# Editing a minibinder against an ABM domain-containing protein

The target is an ABM domain-containing protein from Rikenellaceae.

Target sequence: MITIVARNVIREGKQEDFLKAVQPLIEASRAECGNVFYDLYEDVADSRAFCFIERWADEEAVAAHNASPHFRAWTAAKAEFVEAGTVARYRQR

Starting binder: GEEEVEEEIERIMRENPPAAILFRALFRYLVEEVGLSPEEALEYAKLFLEEGKEYARRLRRLQ

Modelled complex:
Amino acid sequence: MITIVARNVIREGKQEDFLKAVQPLIEASRAECGNVFYDLYEDVADSRAFCFIERWADEEAVAAHNASPHFRAWTAAKAEFVEAGTVARYRQR
Amino acid sequence: GEEEVEEEIERIMRENPPAAILFRALFRYLVEEVGLSPEEALEYAKLFLEEGKEYARRLRRLQ
């Protein structure tokens, strides 16, 4: 099990556009083989900060997601919405 | 044809500004990486915008 925590700080005024743009990405990702969950969270103290928390069955599932057309499309579009971000990967113990 | 596909892409981008860049990038990857015809890629990209789970199921069946 691999857990991904992807924190994104959204450009001022782009929050609603970001949420609308990623909803199809979330739905598609949840339907991928090997996805356990794919959820978006908003920071309770910072209205511009959002976090994708994802769980995948194994490294192969993560690699397939990273190669998917919808993820690559998100990567190409990301700068329009996101001014800063980090990604961390965790193995479940 | 391709001309009709291009016109439909432009319409979708005008009508869906939040998702326009994502939609256009997805269409490109579906043609270039997955190998779909422009007409097929348009169908998939529209399905992605409308019903992402079904898009993913159909895409998986291609691979």
């Amino acid at each position: 099990m691999i857990t991904i925590v992807a924190r994104n700080v959204i450009r001022e005024g782009k929050q609603e556009d970001f949420l609308k743009a990623v909803q199809p990405l979330i739905e598609a990702s949840r339907a991928e083989c090997g996805n356990v969950f794919y959820d978006l969270y908003e920071d309770v103290a910072d209205s511009r900060a959002f976090c994708f928390i994802e769980r995948w069955a194994d490294e192969e599932a993560v690699a397939a997601h990273n190669a998917s057309p919808h993820f690559r499309a998100w990567t190409a579009a990301k700068a329009e919405f996101v001014e800063a971000g980090t990604v961390a990967r965790y193995r479940q113990r | 044809g391709e001309e009709e596909v291009e016109e439909e892409i432009e319409r979708i981008m005008r009508e869906n500004p939040p998702a326009a860049i994502l939609f256009r990038a997805l269409f490109r990857y579906l043609v270039e990486e997955v190998g779909l015809s422009p007409e097929e890629a348009l169908e998939y990209a529209k399905l992605f915008l409308e019903e992402g789970k079904e898009y993913a199921r159909r895409l998986r069946r291609l691979q």

All structures and binding outcomes here are computer predictions, not measurements.

## Trial 1: L22E/K53E

Does L22E/K53E qualify as an improvement?

Result: It doesn't; predicted binding falls sharply. In the starting design, our first incumbent, binder L22 in helix 2 rests against target W74 and A77, while K53 in helix 4 meets target E27 and A31. The variant cannot be placed reliably. One glutamate would face a nonpolar patch and the other an acidic residue, so either could be responsible.

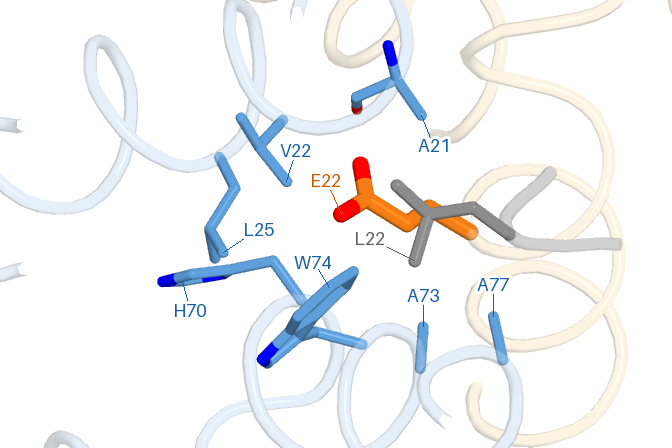
L22E overlaid on the incumbent's pose, with the old side chain gray, the new one orange and target residues, including W74 and A77, blue. In every panel, a dashed line is a polar contact in that particular model; a bond that most other predictions lack is treated as absent in the text.

## Trial 2: L22Y/L30W

Does binding drop with L22Y/L30W?

Result: Yes, it is predicted to drop steeply. Y22 touches target A21, A73 and W74 and hydrogen-bonds to the A21 backbone. Farther along helix 2, W30 only grazes target P69, which L30 sat against, and the binder loses contacts with target E27 and R72. One or both rings may be too bulky, despite the new hydrogen bond.

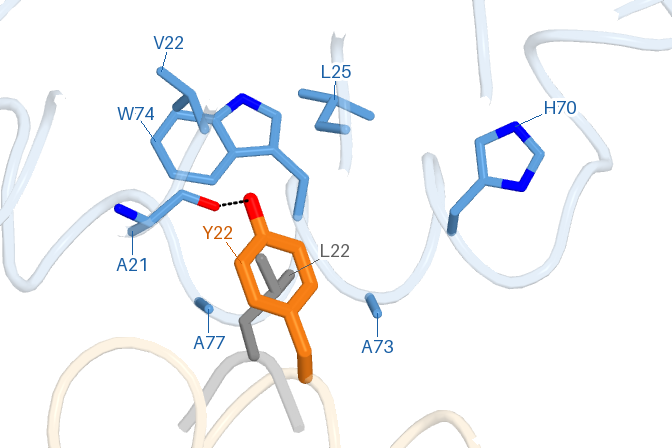
L22Y near target A21, A73 and W74.

## Trial 3: A25L/F48H

Does A25L/F48H make a better or a worse binder?

Result: A much worse one, by prediction. Binder A25 in helix 2 lies against target A73, and F48 in helix 3 nestles among target P24, L25, A28 and H70. No dependable binding arrangement emerges for the variant. Leucine may crowd a tight spot, or the more polar histidine may suit a largely greasy site poorly.

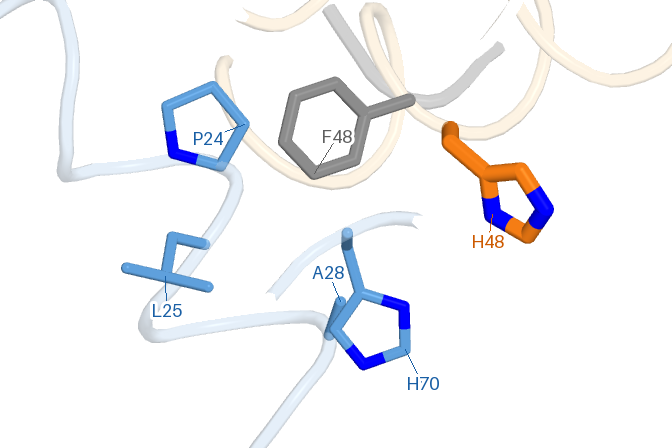
F48H overlaid on the incumbent's pose, near target P24, L25, A28 and H70.

## Trial 4: L26D

With L26D, would the complex be more or less stable?

Result: Far less stable in the model. Binder L26 in helix 2 covers target P69, and with aspartate the binder's position becomes uncertain. A short, charged side chain probably cannot replace leucine's hydrophobic contact with the proline ring, and aspartate also favors helices less.

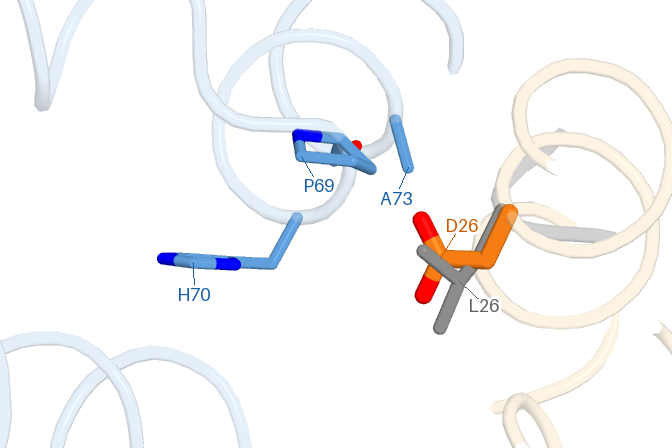
L26D overlaid on the incumbent's pose, near target P69, H70 and A73.

## Trial 5: L22K

Is binding better after L22K, or not?

Result: Not; it is predicted to be much worse. Leucine's fit against target W74 and A77 gives way to a complex with no trustworthy geometry. Position 22 has now fared badly with either charge, and this single edit suggests that burying a charge here is costly.

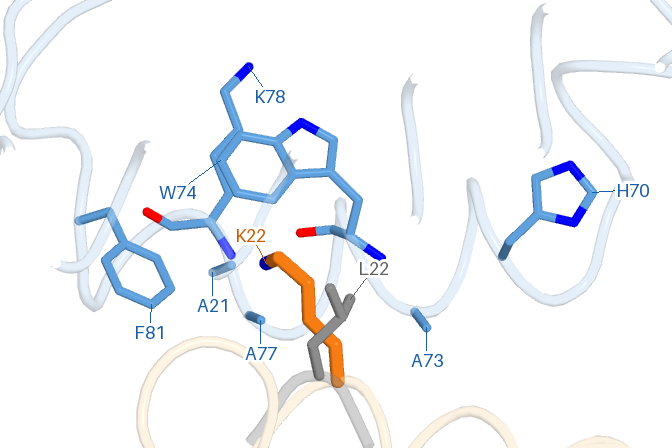
L22K overlaid on the incumbent's pose, near target W74 and A77.

## Trial 6: L30Q

Does L30Q count as a gain in binding?

Result: It doesn't; computed binding goes far down. Q30 keeps little of leucine's contact with target P69. Binder E33 loses its salt bridge to target R72, and G52 its backbone hydrogen bond to target E27, though contacts appear at target A21 and A31. Like tryptophan, glutamine seems unable to reproduce leucine's compact, nonpolar fit.

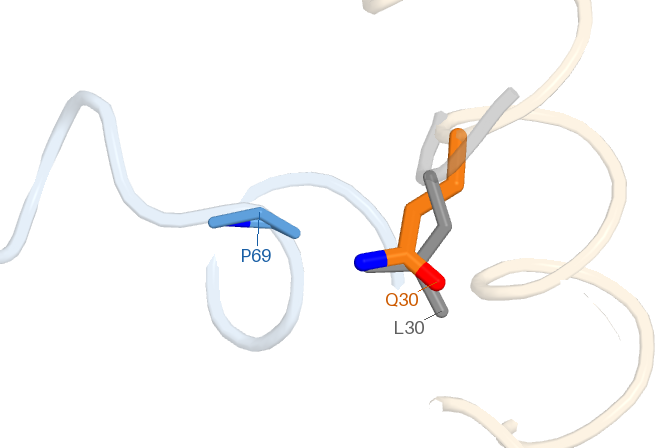
L30Q beside target P69.

## Trial 7: K53P

Does K53P cause binding to drop?

Result: No, predicted binding climbs, and this variant becomes the incumbent. P53 keeps lysine's contact with target A31 but leaves E27, while binder A56 shifts from target A28 to A31. The same salt bridge and hydrogen bond vanish as in trial 6, so neither looks essential. The contacts do not explain the gain; proline may steady the first turn of helix 4.

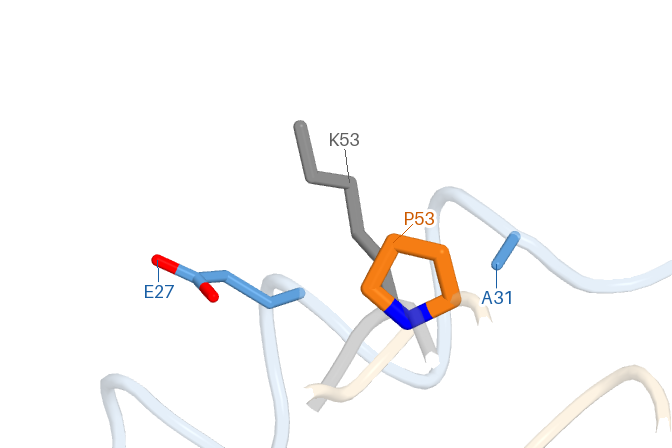
K53P near target E27 and A31.

## Trial 8: A19Y/Y55F

Would A19Y/Y55F leave the binder better or worse?

Result: Predicted to be far worse, with no credible docking. Binder A19 in helix 2 only skims target K20 and A21. Y55 in helix 4 leans on target A28 and H70, hydrogen-bonding to the latter's side chain and backbone. Phenylalanine lacks the hydroxyl for such bonds, but crowding at position 19 could also contribute.

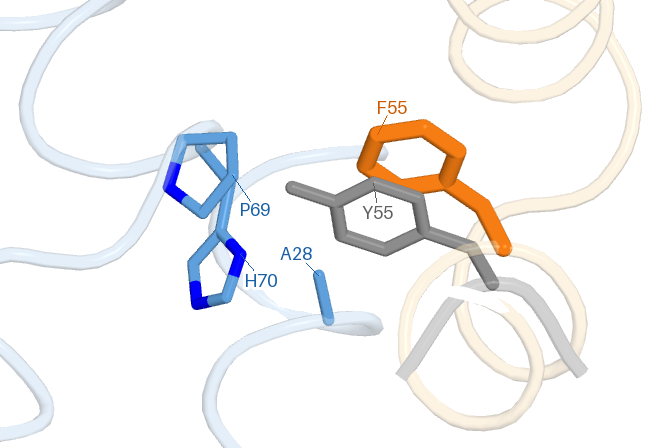
Y55F near target A28, P69 and H70.

## Trial 9: R60W

Is the complex more or less stable with R60W?

Result: Less stable, as modelled. Binder R60, late in helix 4, hydrogen-bonds to the backbone of target A31 and lies along C33 in the adjoining loop. W60 loses the bond and hardly reaches C33. This loop edge seems to suit a long, flexible hydrogen-bond donor better than a rigid ring.

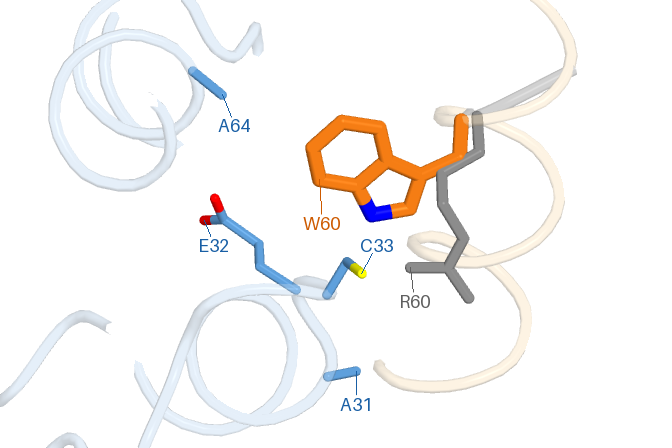
R60W near target A31, E32 and C33.

## Trial 10: P18Y/Y55M

Does P18Y/Y55M improve binding, or not?

Result: It does not; expected binding is far weaker, and the model finds no convincing placement. Binder P18, early in helix 2, sits against target D17 and K20, where tyrosine may be too large. Methionine at 55 gives up both the ring and the hydroxyl that engage target H70. The two effects cannot be separated.

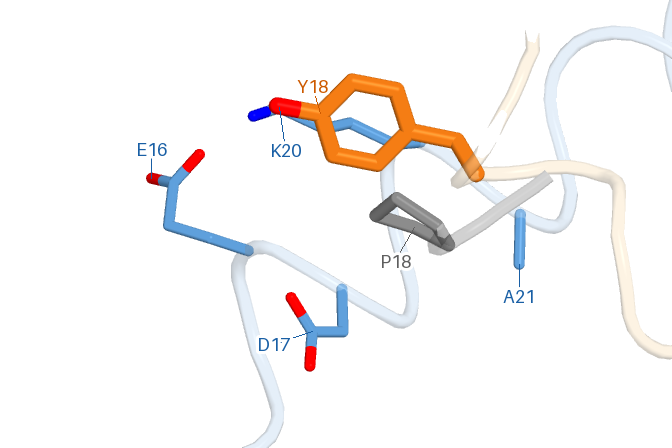
P18Y overlaid on the incumbent's pose, near target D17, K20 and A21.

## Trial 11: M13R

Does M13R qualify as a step up?

Result: It qualifies; predicted binding goes up, and the edit joins K53P in the incumbent. Neither methionine nor arginine at this helix 1 position touches the target consistently, although binder L22 gains a contact with target A73. Any benefit is probably indirect, perhaps through the binder's own fold or charge.

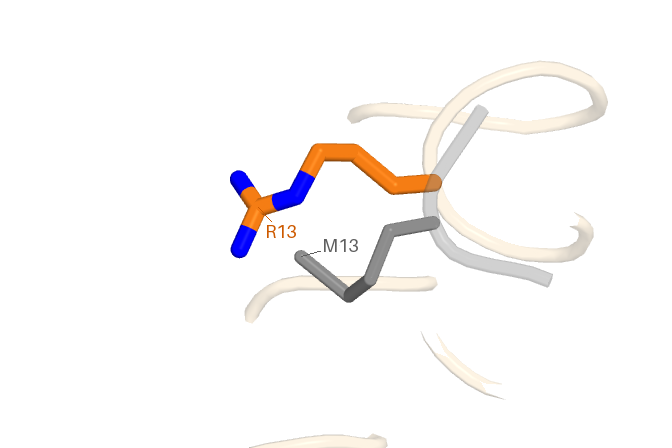
M13R, with no target residue close enough to be drawn.

## Trial 12: I21R/A25N

Does binding fall with I21R/A25N?

Result: Yes, the model has it falling. Binder I21 in helix 2 now touches target E80 and F81; arginine forms a salt bridge with E80 but leaves F81. N25 keeps alanine's contact with target A73 and adds a hydrogen bond to its backbone, while binder L22 and L26 lose touch with A73. The new polar bonds apparently fail to repay the lost nonpolar packing.

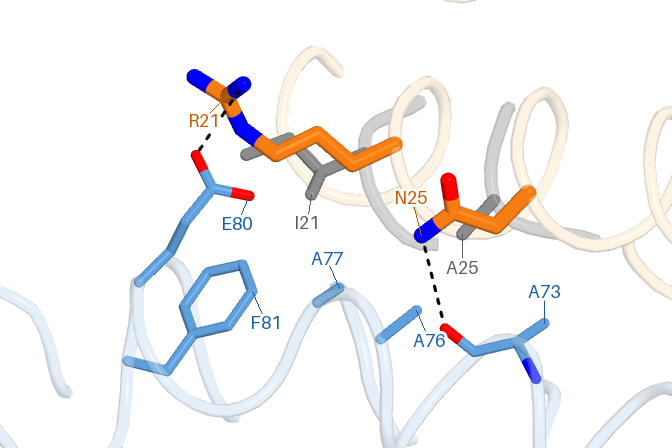
I21R/A25N near target A73, E80 and F81.

## Trial 13: N16K/L26D

Is the N16K/L26D variant a better or a worse binder?

Result: A far worse one in the prediction, with its position unresolved. Binder N16, in a loop, merely brushes target K20, which a lysine might repel. L26 now covers both target P69 and A73. Since L26D was already damaging alone, it could account for this loss, and we learn little about N16K.

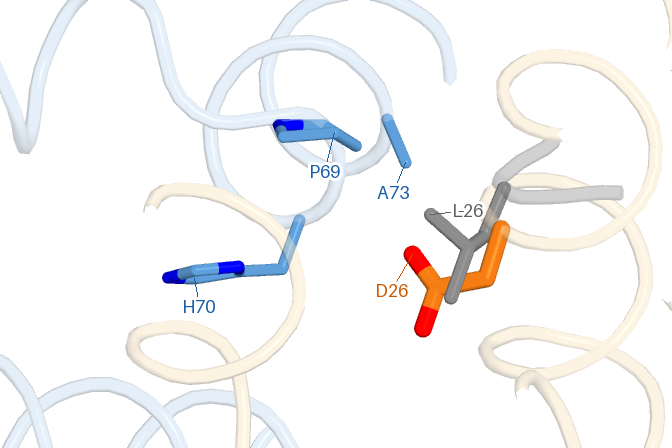
L26D overlaid on the incumbent's pose, near target P69, H70 and A73.

## Trial 14: A19L/L30R

Would A19L/L30R make the complex more or less stable?

Result: Much less stable, as computed, with no reliable bound arrangement. Leucine adds bulk where binder A19 just skirts target K20 and A21, and arginine brings charge to the contact with target P69. The latter fits the earlier losses at position 30, so the effect of enlarging A19 stays uncertain.

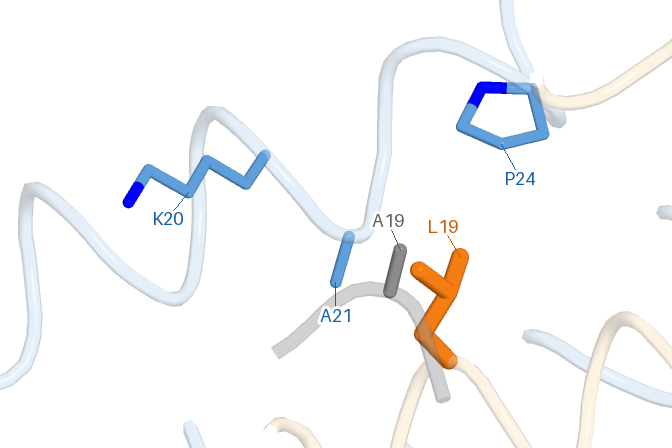
A19L near target K20, A21 and P24.

## Trial 15: Y55D

Is binding better with Y55D, or not?

Result: Not; predicted binding is far worse, and the binder finds no well-defined seat. Aspartate can accept hydrogen bonds, but it probably lacks the reach to match tyrosine's bonds to target H70, and it has no ring to lay against A28 and H70. This single edit shows that position 55 matters in its own right.

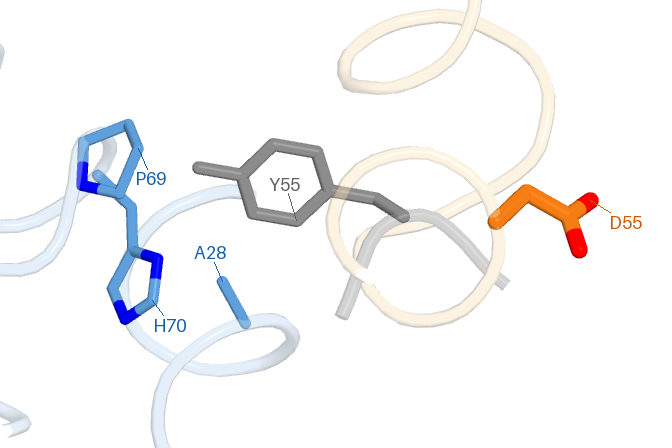
Y55D near target A28, P69 and H70.

## Trial 16: L22M/E51N

Does L22M/E51N count as an improvement?

Result: It does; predicted binding rises, making this the incumbent. M22 keeps leucine's contact with target W74 and trades A73 for A21, while binder P18 gains target F81. Loop position 51 has no consistent target contact before or after. Flexible, uncharged methionine may fit where glutamate, lysine and tyrosine apparently do not, but E51N could also supply the gain.

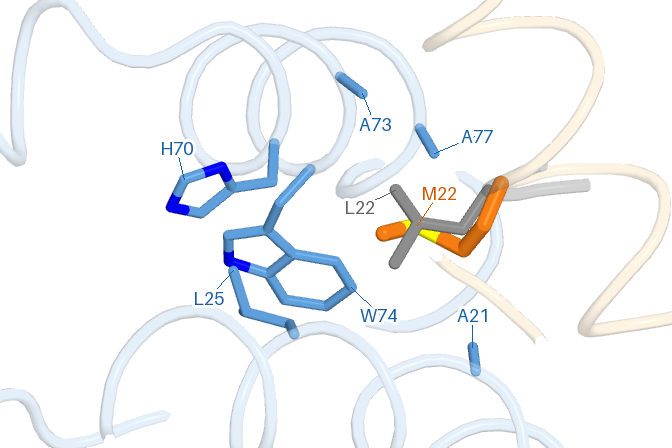
L22M near target A21, A73 and W74.

## What this target wants

The best design carries M13R/L22M/E51N/K53P and is predicted to bind far better than the start, with a confidently modelled interface.

Final binder: GEEEVEEEIERIRRENPPAAIMFRALFRYLVEEVGLSPEEALEYAKLFLENGPEYARRLRRLQ

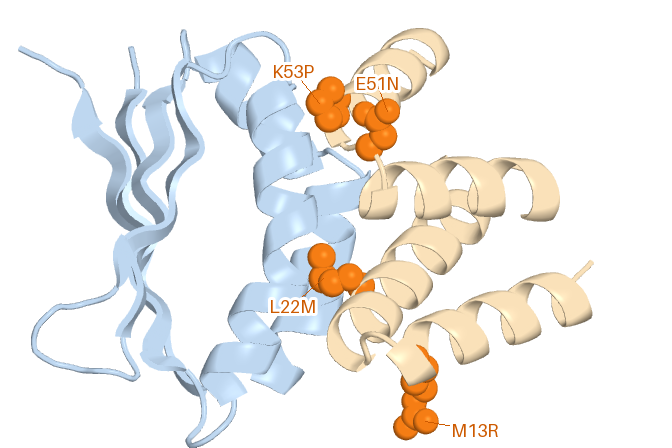
The final complex, with the target pale blue, the binder pale orange and side chains that differ from the start as orange spheres.

The predictions favor a mostly nonpolar face on binder helix 2: methionine or leucine at 22 against target W74, and leucine at 26 and 30 around target P69. They also favor retaining P18 near target D17 and K20, I21 against target F81, a small A25 against target A73, and F48 among target P24, L25, A28 and H70, although these were changed only in pairs. Binder Y29, L49, A56 and L59 add further contacts but are untested.

In helix 4, the predictions favor proline at 53, tyrosine at 55 for packing and hydrogen bonding with target H70, and arginine at 60 for the target A31 backbone. Away from the interface, arginine at 13 is favored too.

They argue against charge at 22, aspartate at 26 or 55, glutamine at 30 and tryptophan at 60. More tentatively, they discourage adding bulk along helix 2 or trading its nonpolar contacts for new hydrogen bonds and salt bridges.